The target is the DUF1127 domain-containing protein from Lentibacter.

Target sequence: MVNTMNYVVSTTSGALNDAIAELVGKAVSLVSNAAEAFALKREYRKTVSELSSLSGRELADLGLNRSSIHAAAFEAVYG

Starting antibody Fv, numbered sequentially along each chain: VH: QVQLVQSGAEVKKPGASVKVSCKAFGYTFSDYATHWVRQAPGQGLEWVGWIYDPDDAYNYAQKFQGRVTMTRDTSISTAYMELSRLRSDDTAVYYCARDYNNSDFFDIWGQGTMVTVSS VL: DIQMTQSPSSVSASVGDRVTIACRASESISNYLNWYQQRPGKAPQLLIYAASTLQSGVPSRFSGSGSGTDFTLTINSLQPEDFATYYCQQGYRSPLTFGGGTKLEIK

The two are predicted to dock like this:
């Protein structure tokens, strides 16, 4: 997902090339971290939605109740 | 002592929206889910959905998906149900009810809010 | 979805009578069956949960029985305040569903 960074055509200066490479590396890392965070948040929301489609009896069968849905989803996705 | 008090009756035209409020007294509102149940004149009870947390912890009956939004404001112990794109068959008394111990039975009911949709 | 069927749809009875009201689920719901009383112009009130457990403050003349698909509400020695509509409701699986109601009228 974080493969949209285009390298600028390389210059002949080594110091300039090193500076450009560092800026690109920081941008790629920032985009990659944002993409991962988005994917985890999307999975968290999906898990909450799935648990919320259950009746109180079905939640209790999993050891949960409605007040514990968010904590359970958080643990499942981020734990 | 423990009670749910709902907003007053509403008269709406088809295509409009209505937002009904339900204020809780005498219990820790944030510990319980709130359900909404409606009753058309002379008819039985129909479950609309429940809300615990407006971010994602709610569920609606399929027939209301896309038209109903349930929210809550815990700072004033109040739940809300908004129903959009109203039509004449939405005419009903709308009840809020407390889900006792999150067990899907309703031990405390609001007094009901009549919503009349007429062209 | 689990359909809940109540019978009869109405019943006439006298004060002091014993009345039974049936509720049938379209599939097994174990004991996750609740009963409500609704007096005319009033909100429903919980009578019985978990098929047979009386809610606090409900008179002992009310009782519930059944498990699986077939459930019964029994009212012994009817009182004037018992003339109301009664609803069953399953809490086994979403969406939650109610029976069509049984209207209990004075004879």

All structures here, and all verdicts on whether a change strengthens, weakens or preserves binding, are computed rather than measured.

## Light-chain S94N

Does light-chain S94N, in CDR-L3, help, hurt or make no difference? It is predicted to make about none. One small polar side chain replaces another, and neither antibody can be placed reliably on the target, so there are no contacts to compare. The starting design remains the baseline.

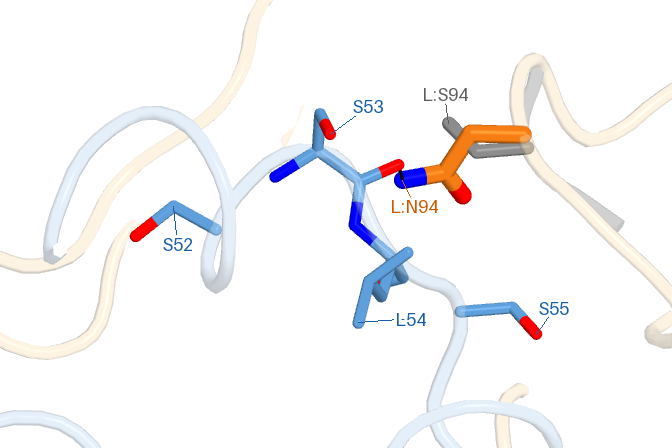
Light-chain S94N, with the old side chain in gray, the new one in orange, and target S52, S53, L54 and S55 in blue. Throughout, dashed lines are the polar contacts of just the one model drawn; the text follows the consensus of the predictions, so the two can differ.

## Heavy-chain N102L

Relative to the baseline, should heavy-chain N102L raise or lower binding? The prediction is that it lowers it. This CDR-H3 position trades a polar amide for a hydrophobic side chain, but the complex is still too uncertain to show why that costs anything. The asparagine stays.

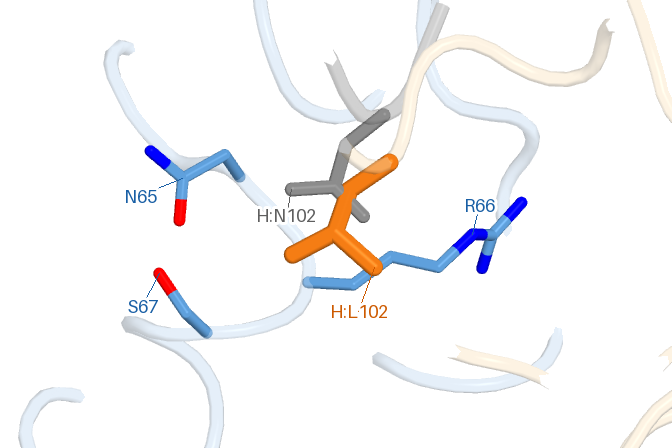
Heavy-chain N102L with target N65, R66 and S67.

## Heavy-chain N102D

How does heavy-chain N102D compare with the baseline in affinity? It is predicted to outperform it. Where the asparagine gave no dependable picture of the complex, the aspartate rests against target R66, forms a salt bridge with it and hydrogen-bonds to its backbone. Aspartate is nearly the size of asparagine, so the likely advantage is its negative charge, which leucine also lacks. This candidate becomes the baseline.

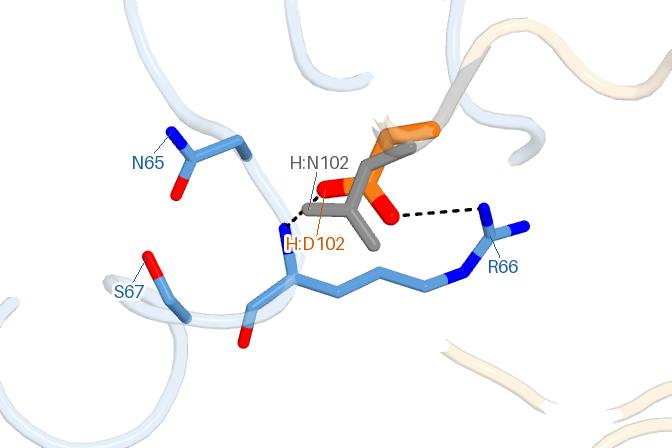
Heavy-chain N102D with target N65, R66 and S67.

## Light-chain G91K

If we drop light-chain G91K, do we miss a better binder? No, predicted binding declines. The glycine, in CDR-L3, only grazes target S55 and R57, and with lysine the antibody no longer has a well-defined placement. A long, positive side chain may be hard to accommodate near that arginine. The glycine is retained.

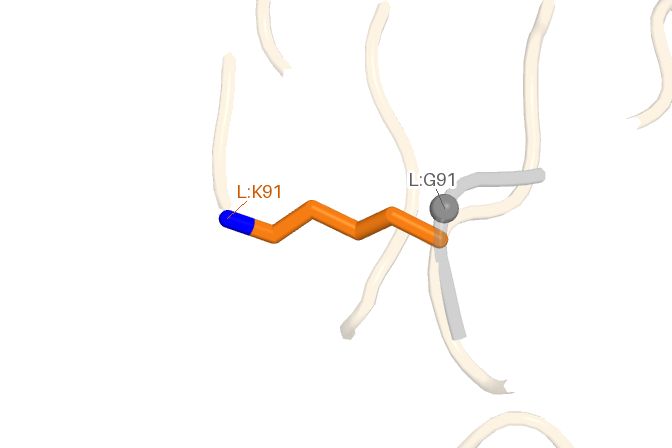
Light-chain G91K, with no target residue near enough to draw.

## Heavy-chain F105T

Is heavy-chain F105T helpful, harmful or neutral? Helpful, by the prediction. Neither the phenylalanine nor the threonine keeps up a contact with the target, so contacts do not explain the gain. Perhaps the smaller residue lets CDR-H3 settle more favorably. The substitution joins N102D in the baseline.

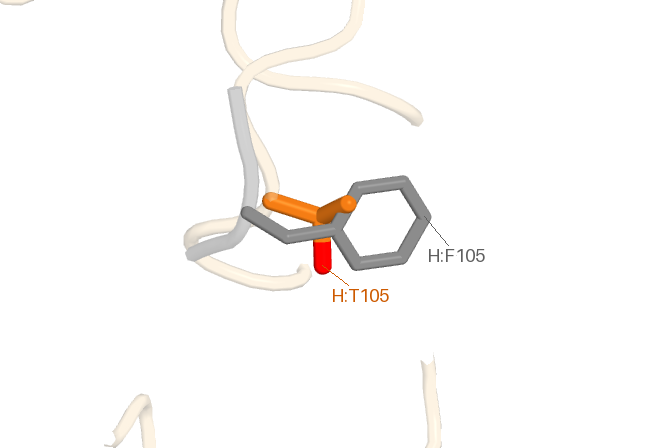
Heavy-chain F105T, with no target residue close enough to show.

## Heavy-chain D56G

Would you expect heavy-chain D56G to strengthen or weaken binding? It strengthens the modelled binding. The aspartate, in CDR-H2, lies against target V48, whereas the glycine makes a backbone hydrogen bond to target S52. Heavy-chain N59 also loses its contact with target S53. Removing the side chain plausibly lets the loop's backbone fit closer to the target helix, and the glycine is carried forward.

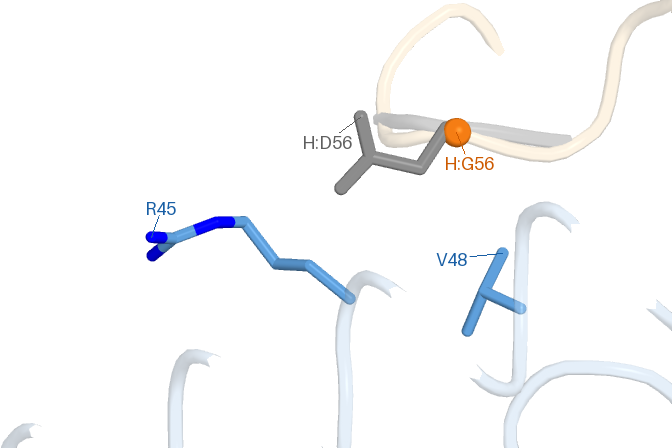
Heavy-chain D56G with target R45 and V48.

## Heavy-chain D104N

Where does heavy-chain D104N stand against the baseline? Its predicted affinity falls far short. This CDR-H3 aspartate forms a salt bridge with target R66 and a hydrogen bond to the backbone of target G56. With asparagine, no reliable complex emerges. Because the amide keeps the shape while giving up the charge, the charge appears essential, and D104 stays.

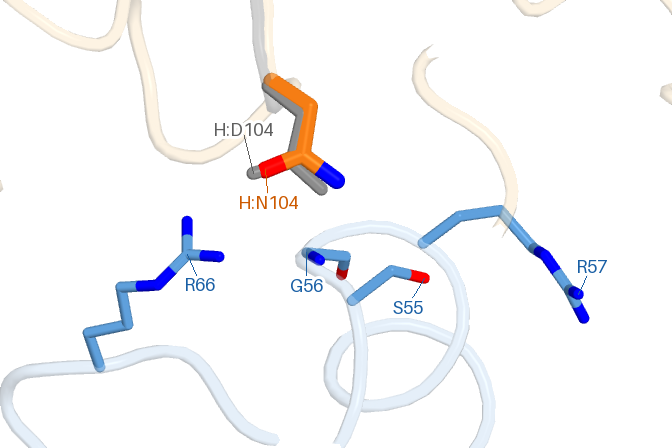
Heavy-chain D104N laid onto the earlier design's pose, with target S55, G56, R57 and R66.

## Light-chain Y92A

Would leaving out light-chain Y92A cost us a better binder? No, it is computed to bind less well. The tyrosine, in CDR-L3, leans on target R57 while its backbone hydrogen-bonds to target S55 and R57. Alanine keeps both bonds but loses the packing, and light-chain R93 now sits near target R57, positive beside positive. Either effect could contribute to the decline. The baseline keeps its tyrosine.

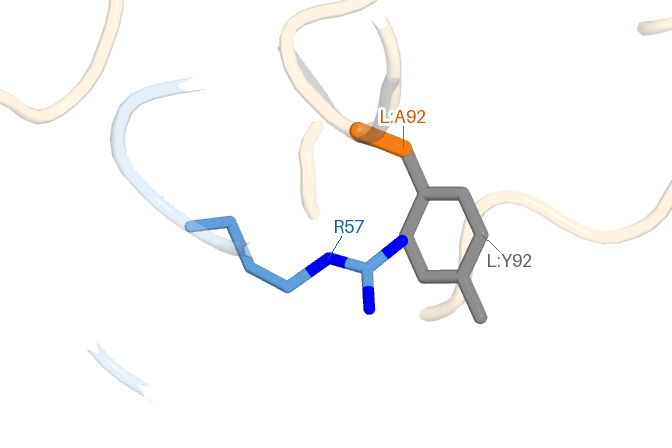
Light-chain Y92A with target R57.

## Light-chain R93H

How would you rate light-chain R93H: a gain, a loss or neither? Neither, as predicted binding is about the same. The CDR-L3 arginine only brushes target S55 and E58, while histidine makes a hydrogen bond to E58. That bond may merely offset a lost attraction between the arginine and the glutamate. The substitution is not adopted.

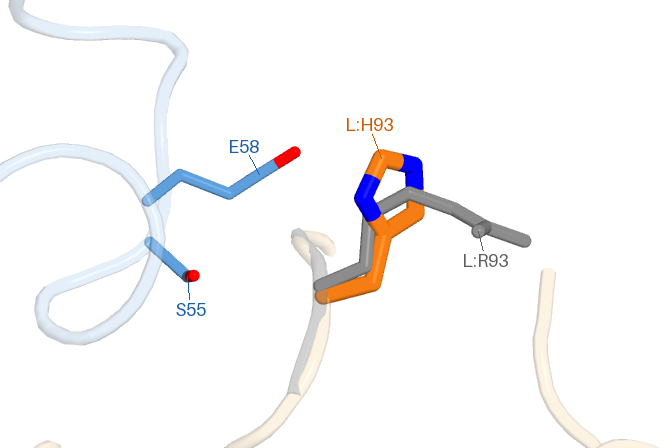
Light-chain R93H with target S55 and E58.

## Heavy-chain D53S

Does binding rise or fall from the baseline with heavy-chain D53S? It is predicted to fall sharply. The CDR-H2 aspartate both touches and hydrogen-bonds to target H70, while serine makes no lasting contact.

The surroundings shift too. Heavy-chain A33 meets target R66, heavy-chain Y52 hydrogen-bonds to the backbone of target S67, and heavy-chain D55 to target H70, but heavy-chain G56 loses its bond to target S52. The new contacts apparently cannot replace the arrangement that the aspartate supports, and D53 remains.

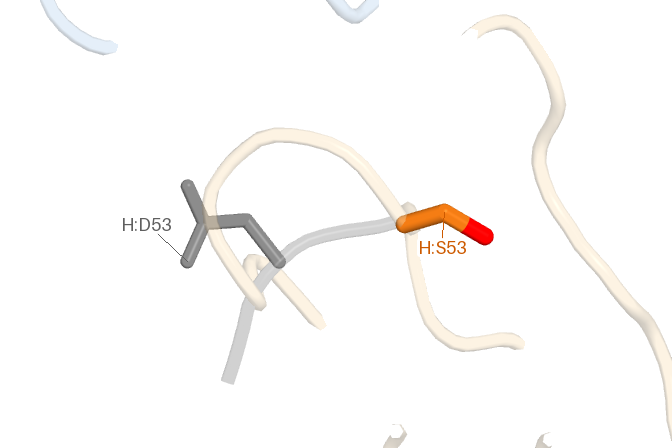
Heavy-chain D53S, with the old binder laid onto the new pose and no target residue near enough to draw.

## Heavy-chain W50Y

How does the heavy-chain W50Y candidate measure up to the baseline? The two match closely in predicted affinity. The tryptophan, in CDR-H2, rests on target S52 and R66. Tyrosine still lies against R66 and hydrogen-bonds to it and to the backbone of S52, while heavy-chain N59 moves from target S52 to S53. Polar bonds seem to be traded evenly for packing, and the tryptophan stays.

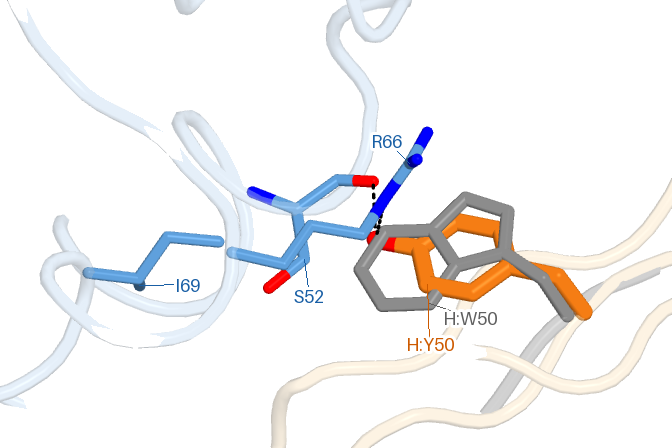
Heavy-chain W50Y with target S52, R66 and I69.

## Heavy-chain D99E

Suppose we set heavy-chain D99E aside: are we passing over a better binder? No, its predicted binding is far weaker. Either acid at this CDR-H3 position forms a salt bridge with target R66. With glutamate, however, heavy-chain D102 loses both its salt bridge and its hydrogen bond to that arginine. New contacts, from heavy-chain N59 to target S53 and heavy-chain D104 to target S55, do not compensate. The extra methylene probably disturbs how the acids share one arginine, so D99 is kept.

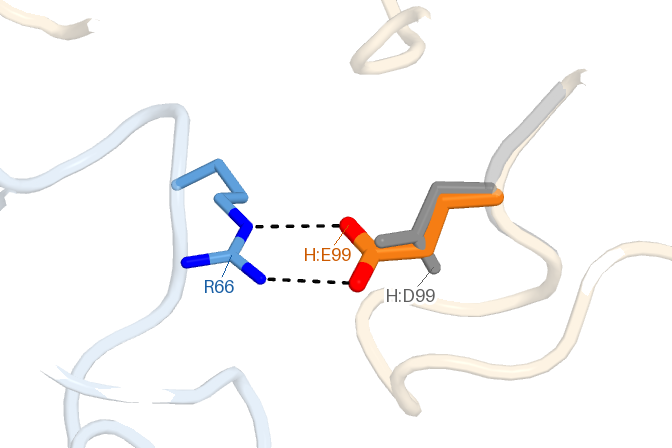
Heavy-chain D99E with target R66.

## Heavy-chain G56N

Will heavy-chain G56N help, hurt or leave things as they are? It hurts predicted binding. Asparagine preserves the glycine's backbone hydrogen bond to target S52, adds one to the backbone of target R45 and touches target V48. Heavy-chain N59 also regains target S53. Those last two contacts were present with aspartate as well, which suggests that a side chain here holds CDR-H2 in a less favorable position. The glycine stays.

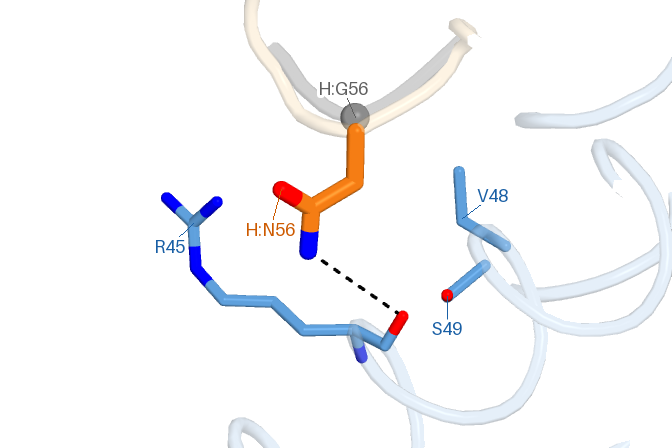
Heavy-chain G56N with target R45, V48 and S49.

## Heavy-chain P54D

Against the baseline, is heavy-chain P54D likely to raise or lower binding? It is expected to raise it. Neither residue at this CDR-H2 position contacts the target consistently, so the cause is unclear. Replacing proline may free the backbone between heavy-chain D53 and D55, or the added charge may act at a distance. This candidate becomes the baseline.

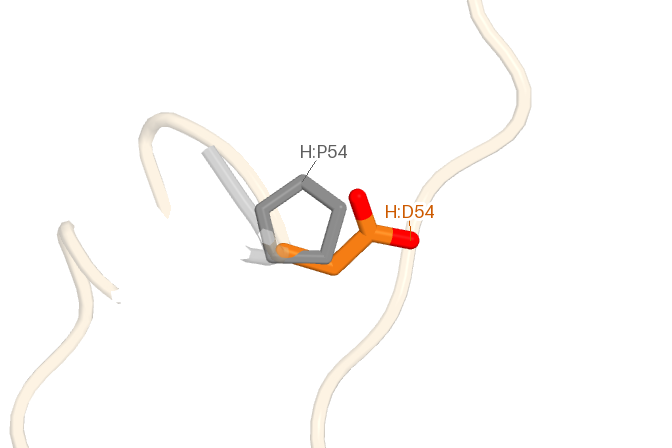
Heavy-chain P54D, with no target residue within drawing range.

## Heavy-chain D104Q

How does heavy-chain D104Q fare beside the baseline? Its computed affinity is far lower. The aspartate holds target R66 and the backbone of target G56, and with glutamine the antibody has no trustworthy placement. Neutral amides of two lengths now give the same result, again pointing to the charge. D104 is retained.

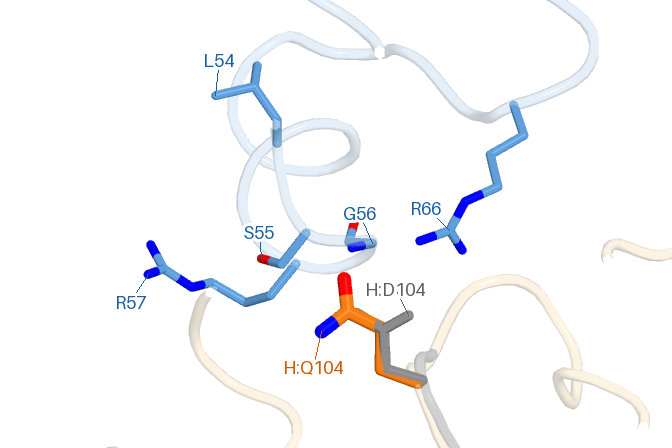
Heavy-chain D104Q laid onto the earlier design's pose, with target L54, S55, G56, R57 and R66.

## What the target wants

The best design carries heavy-chain P54D/D56G/N102D/F105T and an unchanged light chain. It is predicted to bind far better than the start, through a confidently modelled interface.

Final sequence: VH: QVQLVQSGAEVKKPGASVKVSCKAFGYTFSDYATHWVRQAPGQGLEWVGWIYDDDGAYNYAQKFQGRVTMTRDTSISTAYMELSRLRSDDTAVYYCARDYNDSDTFDIWGQGTMVTVSS VL: DIQMTQSPSSVSASVGDRVTIACRASESISNYLNWYQQRPGKAPQLLIYAASTLQSGVPSRFSGSGSGTDFTLTINSLQPEDFATYYCQQGYRSPLTFGGGTKLEIK

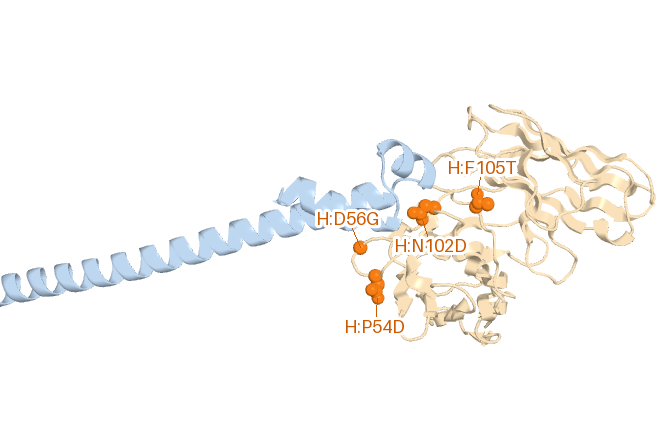
The whole final complex, with the target in pale blue, the binder in pale orange and the side chains that differ from the start as orange spheres.

Above all, the predictions favor aspartates at heavy-chain 99, 102 and 104, gathered around target R66. Heavy-chain W50 and Y52 add aromatic packing against the same arginine, and tyrosine serves about equally at 50. They also favor heavy-chain D53 facing target H70, glycine at heavy-chain 56 beside target S52, and the ring of light-chain Y92 against target R57. Heavy-chain D54 and T105 are preferred without any steady contact of their own.

The predictions argue against neutralizing heavy-chain D104, lengthening D99, shrinking D53 to serine, or placing leucine at 102 or asparagine or aspartate at 56. On the light chain, they disfavor lysine at 91 and alanine at 92. Preserving the fit of the short acids appears to matter more than adding contacts.